Mutational analysis of a nanobody designed against a ribonuclease P protein

The target, the ribonuclease P protein component of Phoenicibacter congonensis, had the sequence: MFKTIKKSDEISELFKVGKLVSFRHFSIFYVDSEESKIAFIAGKKLGNSVKRNYLKRKLRRVYIENQAWFAGKKAIIVAKYKLLAADDQDVDRDFKRVTRRSFEESGKKDSNPGN

The starting nanobody, numbered sequentially along its chain, was: QVQLVESGGGLVQAGDSLRLSCAASGRASGFEVIAWFRQAPGKEREFVAAIDNDIDKIYYADSVRGRFTISKDNAKNTVNLRMNSLKSEDTAIYYCAAFFNYFGDTDFSPDQDYYWGQGTQVTVSS

Computed backbone of the complex, before any changes:
């Protein structure tokens, strides 16, 4: 269904040079890319393997539900501690709030102001 | 464009206090770990203190535990280092560093891939 970033050096490079968008429940690091690729990350500080797999599943849902935003990006989504207890509604509300501003800032300014 | 900007350095006498601030912008503002390192003349850069804002955990080097306090000012989006009971051995350039602690590393080696600030000089005279 989607292509996964598998190489650890590719992930490390995104942490170093990728654009960062910070959300309440996760962070996204990305670069523009002709091929869309994704990785879901839940660090060891967040819990055992059961908790980390649960968190990755929540991140996959966010990716699938918001494919338009992720199109044309090589990205990693990194879980934050708050995601463990988050309702999907709160996650989705925050995603829309943050990306609406992001879309406005990233849009090319082809339209002139005034009439 | 990503910047960490330290401020608050200066010349003080032994026993005095100073407060350093680290302001993060761009990519650095999104990293959950902000750390302070220092480098004395002729020495290697060494860890001082760190705060992980995601899990609310604070770390100190043994040499500063009890004298230094790291904290976050959410209103200003800065990480502050309050340094009390300063000694001449605390004289150094103090660097702010940002790090995403993907693996939960707690040794804070200066050789890791931190995003570094430019540093601020702290000089403690007797």
């Amino acid at each position: 269904m989607f292509k996964t970033i598998k190489k650890s050096d590719e992930i490390s490079e995104l942490f170093k040079v990728g654009k960062l968008v910070s959300f309440r429940h996760f962070s996204i690091f990305y670069v523009d890319s002709e091929e869309s690729k994704i990785a879901f990350i839940a660090g060891k500080k967040l819990g055992n393997s059961v908790k980390r797999n649960y968190l990755k599943r929540k991140l996959r849902r966010v990716y699938i539900e918001n494919q338009a935003w992720f199109a044309g990006k090589k990205a990693i989504i990194v879980a934050k501690y708050k995601l463990l207890a988050a309702d999907d509604q709160d996650v989705d509300r925050d995603f829309k709030r943050v990306t609406r501003r992001s879309f406005e800032e990233s849009g090319k300014k082809d339209s002139n102001p005034g009439n | 464009q990503v910047q960490l900007v330290e401020s608050g350095g200066g010349l003080v006498q032994a026993g005095d206090s100073l407060r350093l601030s680290c302001a993060a912008s761009g990519r650095a503002s999104g990293f959950e770990v902000i750390a302070w390192f220092r480098q004395a003349p002729g020495k290697e850069r060494e860890f001082v203190a760190a705060i992980d804002n995601d899990i609310d955990k604070i770390y100190y080097a043994d040499s500063v535990r009890g004298r230094f306090t790291i904290s976050k000012d959410n209103a200003k989006n800065t990480v502050n280092l309050r340094m009390n009971s300063l000694k001449s051995e605390d004289t150094a350039i103090y660097y702010c560093a940002a790090f995403f602690n993907y693996f939960g590393d707690t040794d804070f080696s200066p050789d890791q891939d931190y995003y570094w600030g430019q540093g601020t000089q702290v000089t403690v005279s007797s």

The site combined hydrophobic target residues (helical Phe15, and Leu20, Phe29, Ile41 and Val78 in strands) with a basic region around Lys44, Lys45, Lys80 and Lys82. All structures and outcomes were computed predictions for this interface, not measurements. Mutations refer to the nanobody, and the starting design was the initial lead.

Mutant p.Asp52Trp/p.Asp54Ser showed diminished predicted binding. Both CDR2 aspartates had formed salt bridges with target Lys45, and Asp54 had also engaged target Lys80 and Tyr81. The variant could not be placed reliably, possibly because neutral residues left that basic region uncompensated.

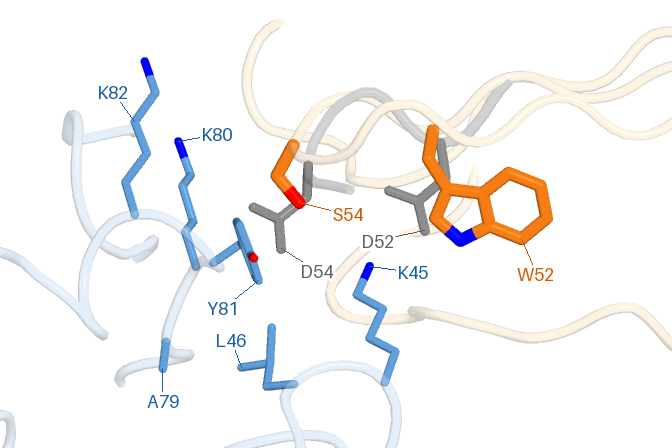
p.Asp52Trp/p.Asp54Ser overlaid on the earlier pose near target Lys45 and Tyr81, with old side chains gray, new ones orange and target residues blue. Only one of the repeated predictions is pictured each time, with dashes for its possible hydrogen bonds; a bond that most other predictions lack is treated as absent in the text.

In the p.Arg27Glu/p.Asp52Glu/p.Ile55Arg variant, the modelled association was weaker than in the current lead. Arg27 in CDR1 had rested on target Leu20, and Ile55 in CDR2 on target Lys45 and Tyr81. No dependable pose emerged; an arginine beside Lys45 may have been repelled.

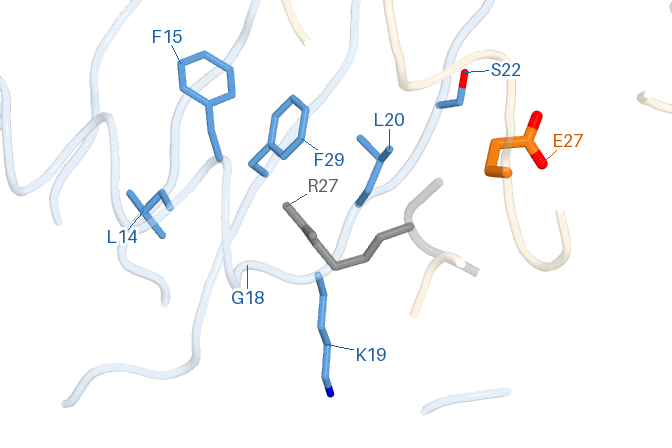
p.Arg27Glu overlaid on the earlier pose near target Phe15, Gly18 and Leu20.

The combination p.Arg27Lys/p.Asp52Asn/p.Phe100Tyr was predicted to destabilize the complex. Its binding mode was uncertain, but these conservative changes removed a charge facing target Lys45 and added a hydroxyl to CDR3 Phe100, which had lain against nonpolar target Phe15 and Val78.

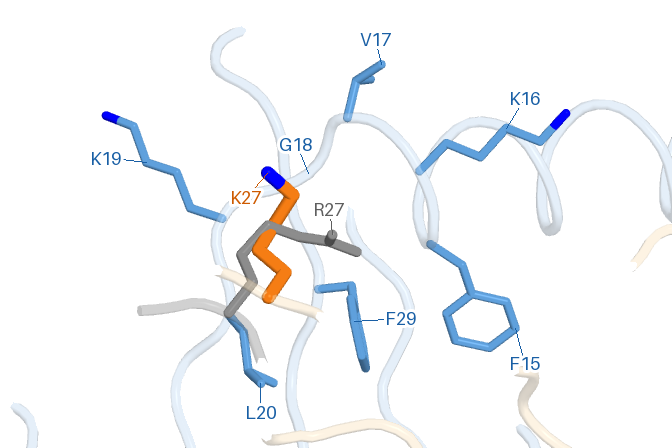
p.Arg27Lys beside target Phe15, Gly18 and Leu20.

The p.Arg27His/p.Gly30Gln/p.Phe103Tyr variant was expected to bind less tightly than the current lead. Gly30 had only grazed target Leu20 and Ser27, and Phe103 target Lys44. Arg27 was thus the only substantial contact altered, although without a reliable pose the cause remained open.

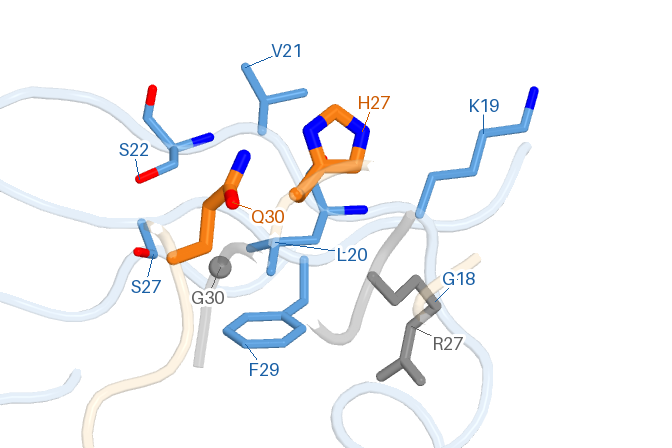
p.Arg27His/p.Gly30Gln overlaid on the earlier pose near target Leu20 and Ser27.

The computed effect of p.Arg27His/p.Glu32Leu/p.Phe100Lys was unfavorable. The variant, whose position was unresolved, gave up the acid that had paired with target Lys45 and introduced a charge where Phe100 had met hydrophobic side chains. Either could have been costly.

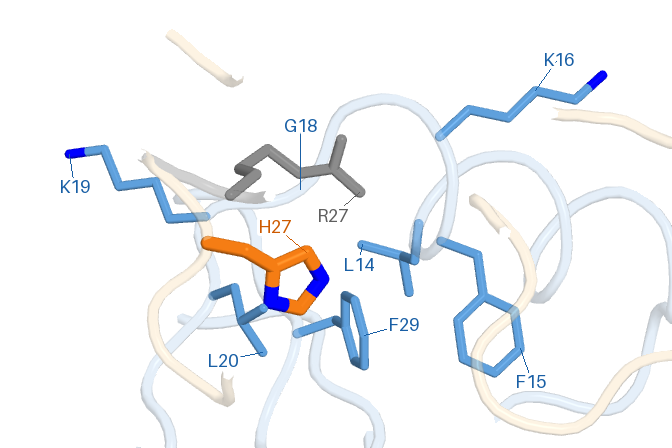
p.Arg27His overlaid on the earlier pose near target Phe15 and Leu20.

For p.Arg27Tyr/p.Phe31Tyr, predicted affinity fell relative to the current lead. Both original CDR1 residues had touched target Leu20, and Phe31 also target Phe29. No trustworthy pose showed how the tyrosines were accommodated.

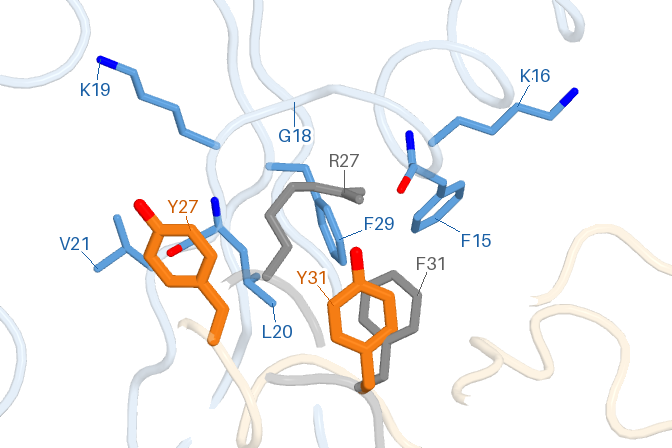
p.Arg27Tyr/p.Phe31Tyr overlaid on the earlier pose near target Leu20 and Phe29.

Mutant p.Ile55Trp/p.Phe100Met had reduced predicted binding and no well-defined pose. Tryptophan may have been too bulky beside target Lys45 and Tyr81, or methionine a poor substitute for a flat ring against target Phe15 and Val78.

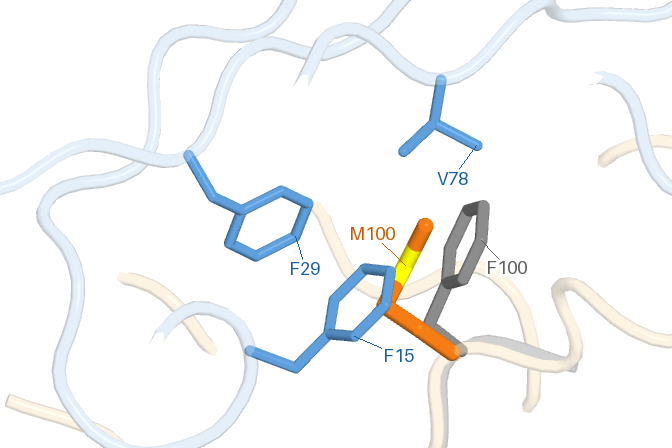
p.Phe100Met beside target Phe15, Phe29 and Val78.

In the p.Glu32Asp/p.Ile55Met/p.Phe103Met variant, the modelled association was stronger, and it became the current lead. The shorter acid at position 32 switched its salt bridge from target Lys45 to Lys80. Met55 retained the packing against target Lys45 and Tyr81, while Met103 brushed target Lys44 and Lys45. Elsewhere, nanobody Asp54 gained hydrogen bonds with target Lys82 and Arg27 reached target Phe29, although Asp113 stopped packing against target Lys16. Better pairing with the lysines plausibly helped, but no mutation was tested separately.

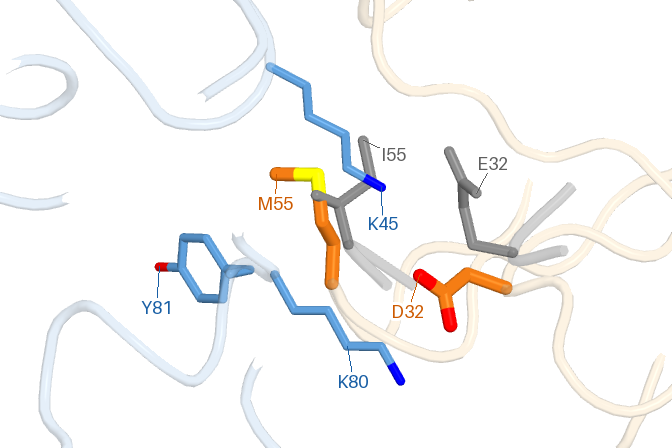
p.Glu32Asp/p.Ile55Met beside target Lys45, Lys80 and Tyr81.

The combination p.Arg27Pro/p.Asp32Ser/p.Tyr102Phe was predicted to destabilize the complex severely. In the current lead, Arg27 donated hydrogen bonds to the backbone of target Phe15 and Gly18, which proline cannot do, and serine could not replace the salt bridge to target Lys80. Tyr102, packed against target Phe15 and Ile41, lost only its hydroxyl. No credible pose remained.

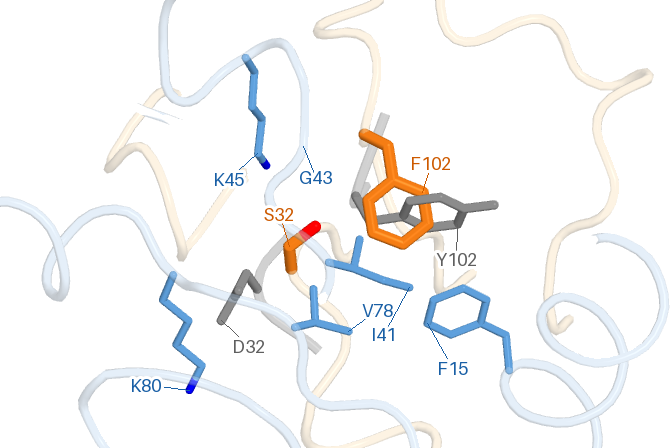
p.Asp32Ser/p.Tyr102Phe beside target Phe15, Ile41 and Lys80.

The p.Phe31Tyr/p.Tyr102Ile/p.Tyr115Leu variant was expected to bind less tightly than the current lead. Tyr31 exchanged contact with target Leu20 for Phe29 and a hydrogen bond to the Phe15 backbone. Ile102 kept target Ile41, met Gly43 and formed main-chain hydrogen bonds with Lys44 and Lys45, but left Phe15. Leu115 lost a marginal contact with target Lys16, and the bonds from Asp54 to target Lys82 disappeared. The new hydrogen bonds apparently did not offset these losses.

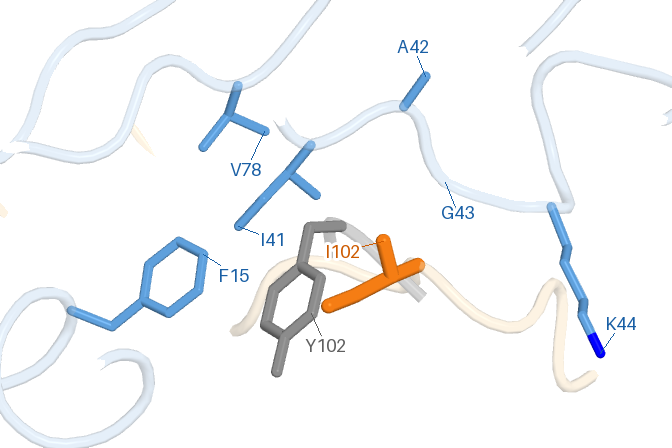
p.Tyr102Ile beside target Phe15, Ile41 and Gly43.

The computed effect of p.Phe31Ser/p.Asp54Leu/p.Gly104Tyr was favorable, and this variant became the current lead. The nanobody shifted on the target. Ser31 only skimmed target Leu20, which Phe100 now covered, and Asp32 gained hydrogen bonds to target Ser22 and Ser27. Leu54 lay along target Lys80 and formed a main-chain hydrogen bond with Tyr81, whereas Tyr104 made no persistent contact. Positions 52 and 54 both lost their salt bridges to target Lys45, so these were dispensable in the new pose. The gain may have reflected this repacking as a whole.

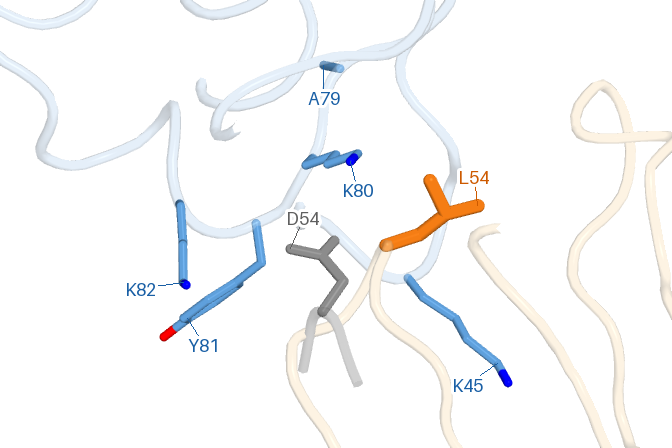
p.Asp54Leu beside target Lys45, Lys80 and Tyr81.

For p.Phe100Ile/p.Tyr102Gly/p.Asp105Tyr, predicted affinity fell sharply. In the shifted lead, Phe100 covered target Leu20 and Phe29, Tyr102 covered target Phe15, Phe29 and Val78, and Asp105 lay against target Lys45. The variant could not be positioned with confidence, probably because both rings had left the hydrophobic patch.

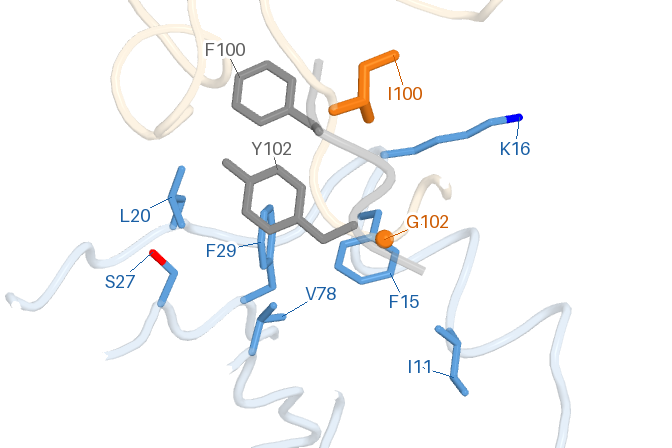
p.Phe100Ile/p.Tyr102Gly overlaid on the earlier pose near target Phe15, Leu20 and Phe29.

Mutant p.Phe100Gln/p.Tyr102Val/p.Tyr115Lys showed greatly diminished predicted binding, with no reliable pose. Polar glutamine and small valine were unlikely to cover the same patch. Tyr115 had also hydrogen-bonded to the backbone of target Lys16, where another lysine may have been repelled.

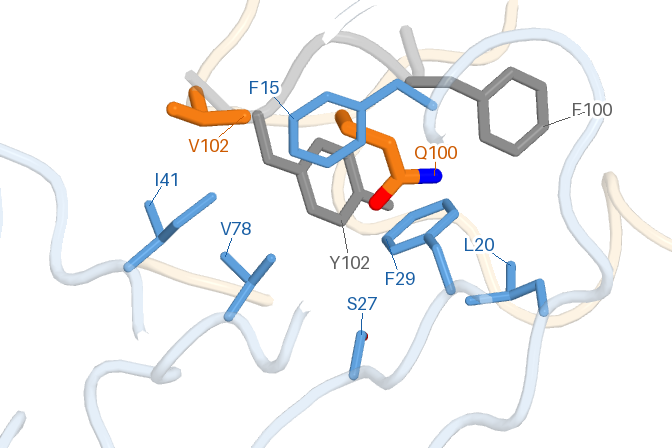
p.Phe100Gln/p.Tyr102Val beside target Phe15, Leu20 and Phe29.

In the p.Phe100Trp/p.Asn101Ile variant, the modelled association was much weaker than in the current lead, and the pose was indeterminate. Asn101 had made only glancing contact with target Phe15. The larger ring may not have fitted against target Leu20 and Phe29, or isoleucine may have distorted CDR3.

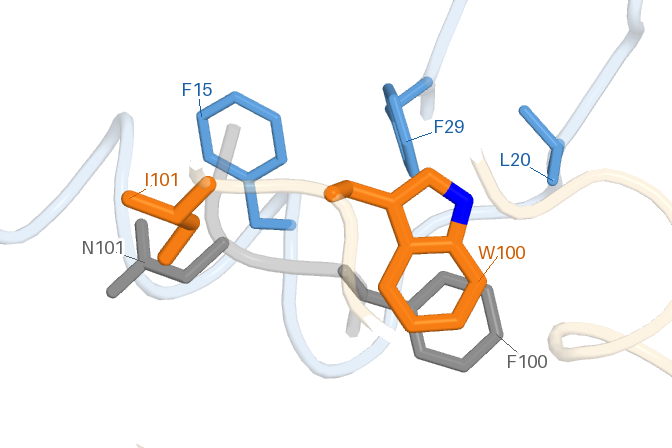
p.Phe100Trp/p.Asn101Ile beside target Phe15, Leu20 and Phe29.

The combination p.Gly30Leu/p.Asp111Gly was predicted to stabilize the complex and was carried forward. Gly30 had merely approached target Leu20 and Ser22, whereas Leu30 packed against Leu20. Position 111 had no lasting target contact before or after. Added hydrophobic contact was the simpler explanation, although an indirect effect of Gly111 was not excluded.

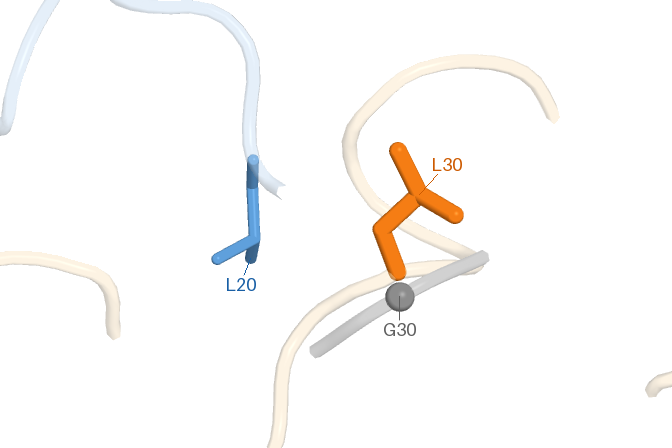
p.Gly30Leu beside target Leu20.

This variant, p.Gly30Leu/p.Phe31Ser/p.Glu32Asp/p.Asp54Leu/p.Ile55Met/p.Phe103Met/p.Gly104Tyr/p.Asp111Gly relative to the start, was the best overall, with a confidently modelled interface and far better predicted binding than the starting design. Its sequence was: QVQLVESGGGLVQAGDSLRLSCAASGRASLSDVIAWFRQAPGKEREFVAAIDNLMDKIYYADSVRGRFTISKDNAKNTVNLRMNSLKSEDTAIYYCAAFFNYMYDTDFSPGQDYYWGQGTQVTVSS

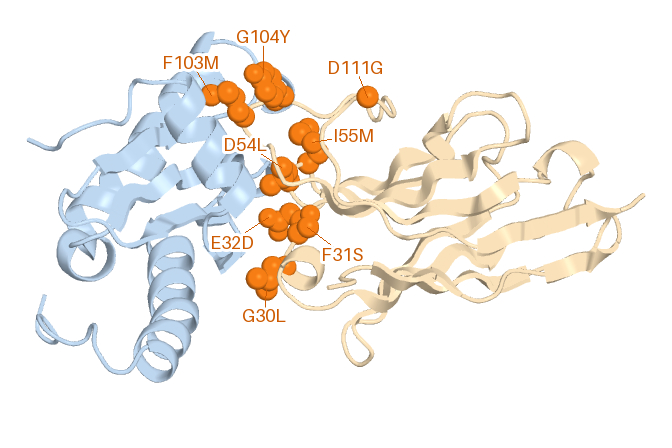
The final complex, with the target pale blue, the nanobody pale orange and side chains differing from the start as orange spheres.

Overall, the predictions favored nonpolar coverage of target Phe15, Leu20, Phe29 and Val78 by the nanobody's aromatic Phe100 and Tyr102, flanked by Leu30 and by Met103, which ultimately lay against target Ile11 and Phe15. They also favored polar anchors: Arg27 and Tyr115 bonded to the target backbone around Lys16, and Asp32 to target Ser22, Ser27 and Lys80. The basic region accepted aliphatic Leu54 and Met55 along its lysines, with Asp105 and Thr106 hydrogen-bonding at target Lys44 and Lys45, so not every lysine needed a salt bridge. The changes to avoid were replacing Arg27, Phe100 or Tyr102, removing the acid at position 32, and placing positive charge beside target lysines. Each occurred only in variants predicted to bind less well, though always alongside other mutations.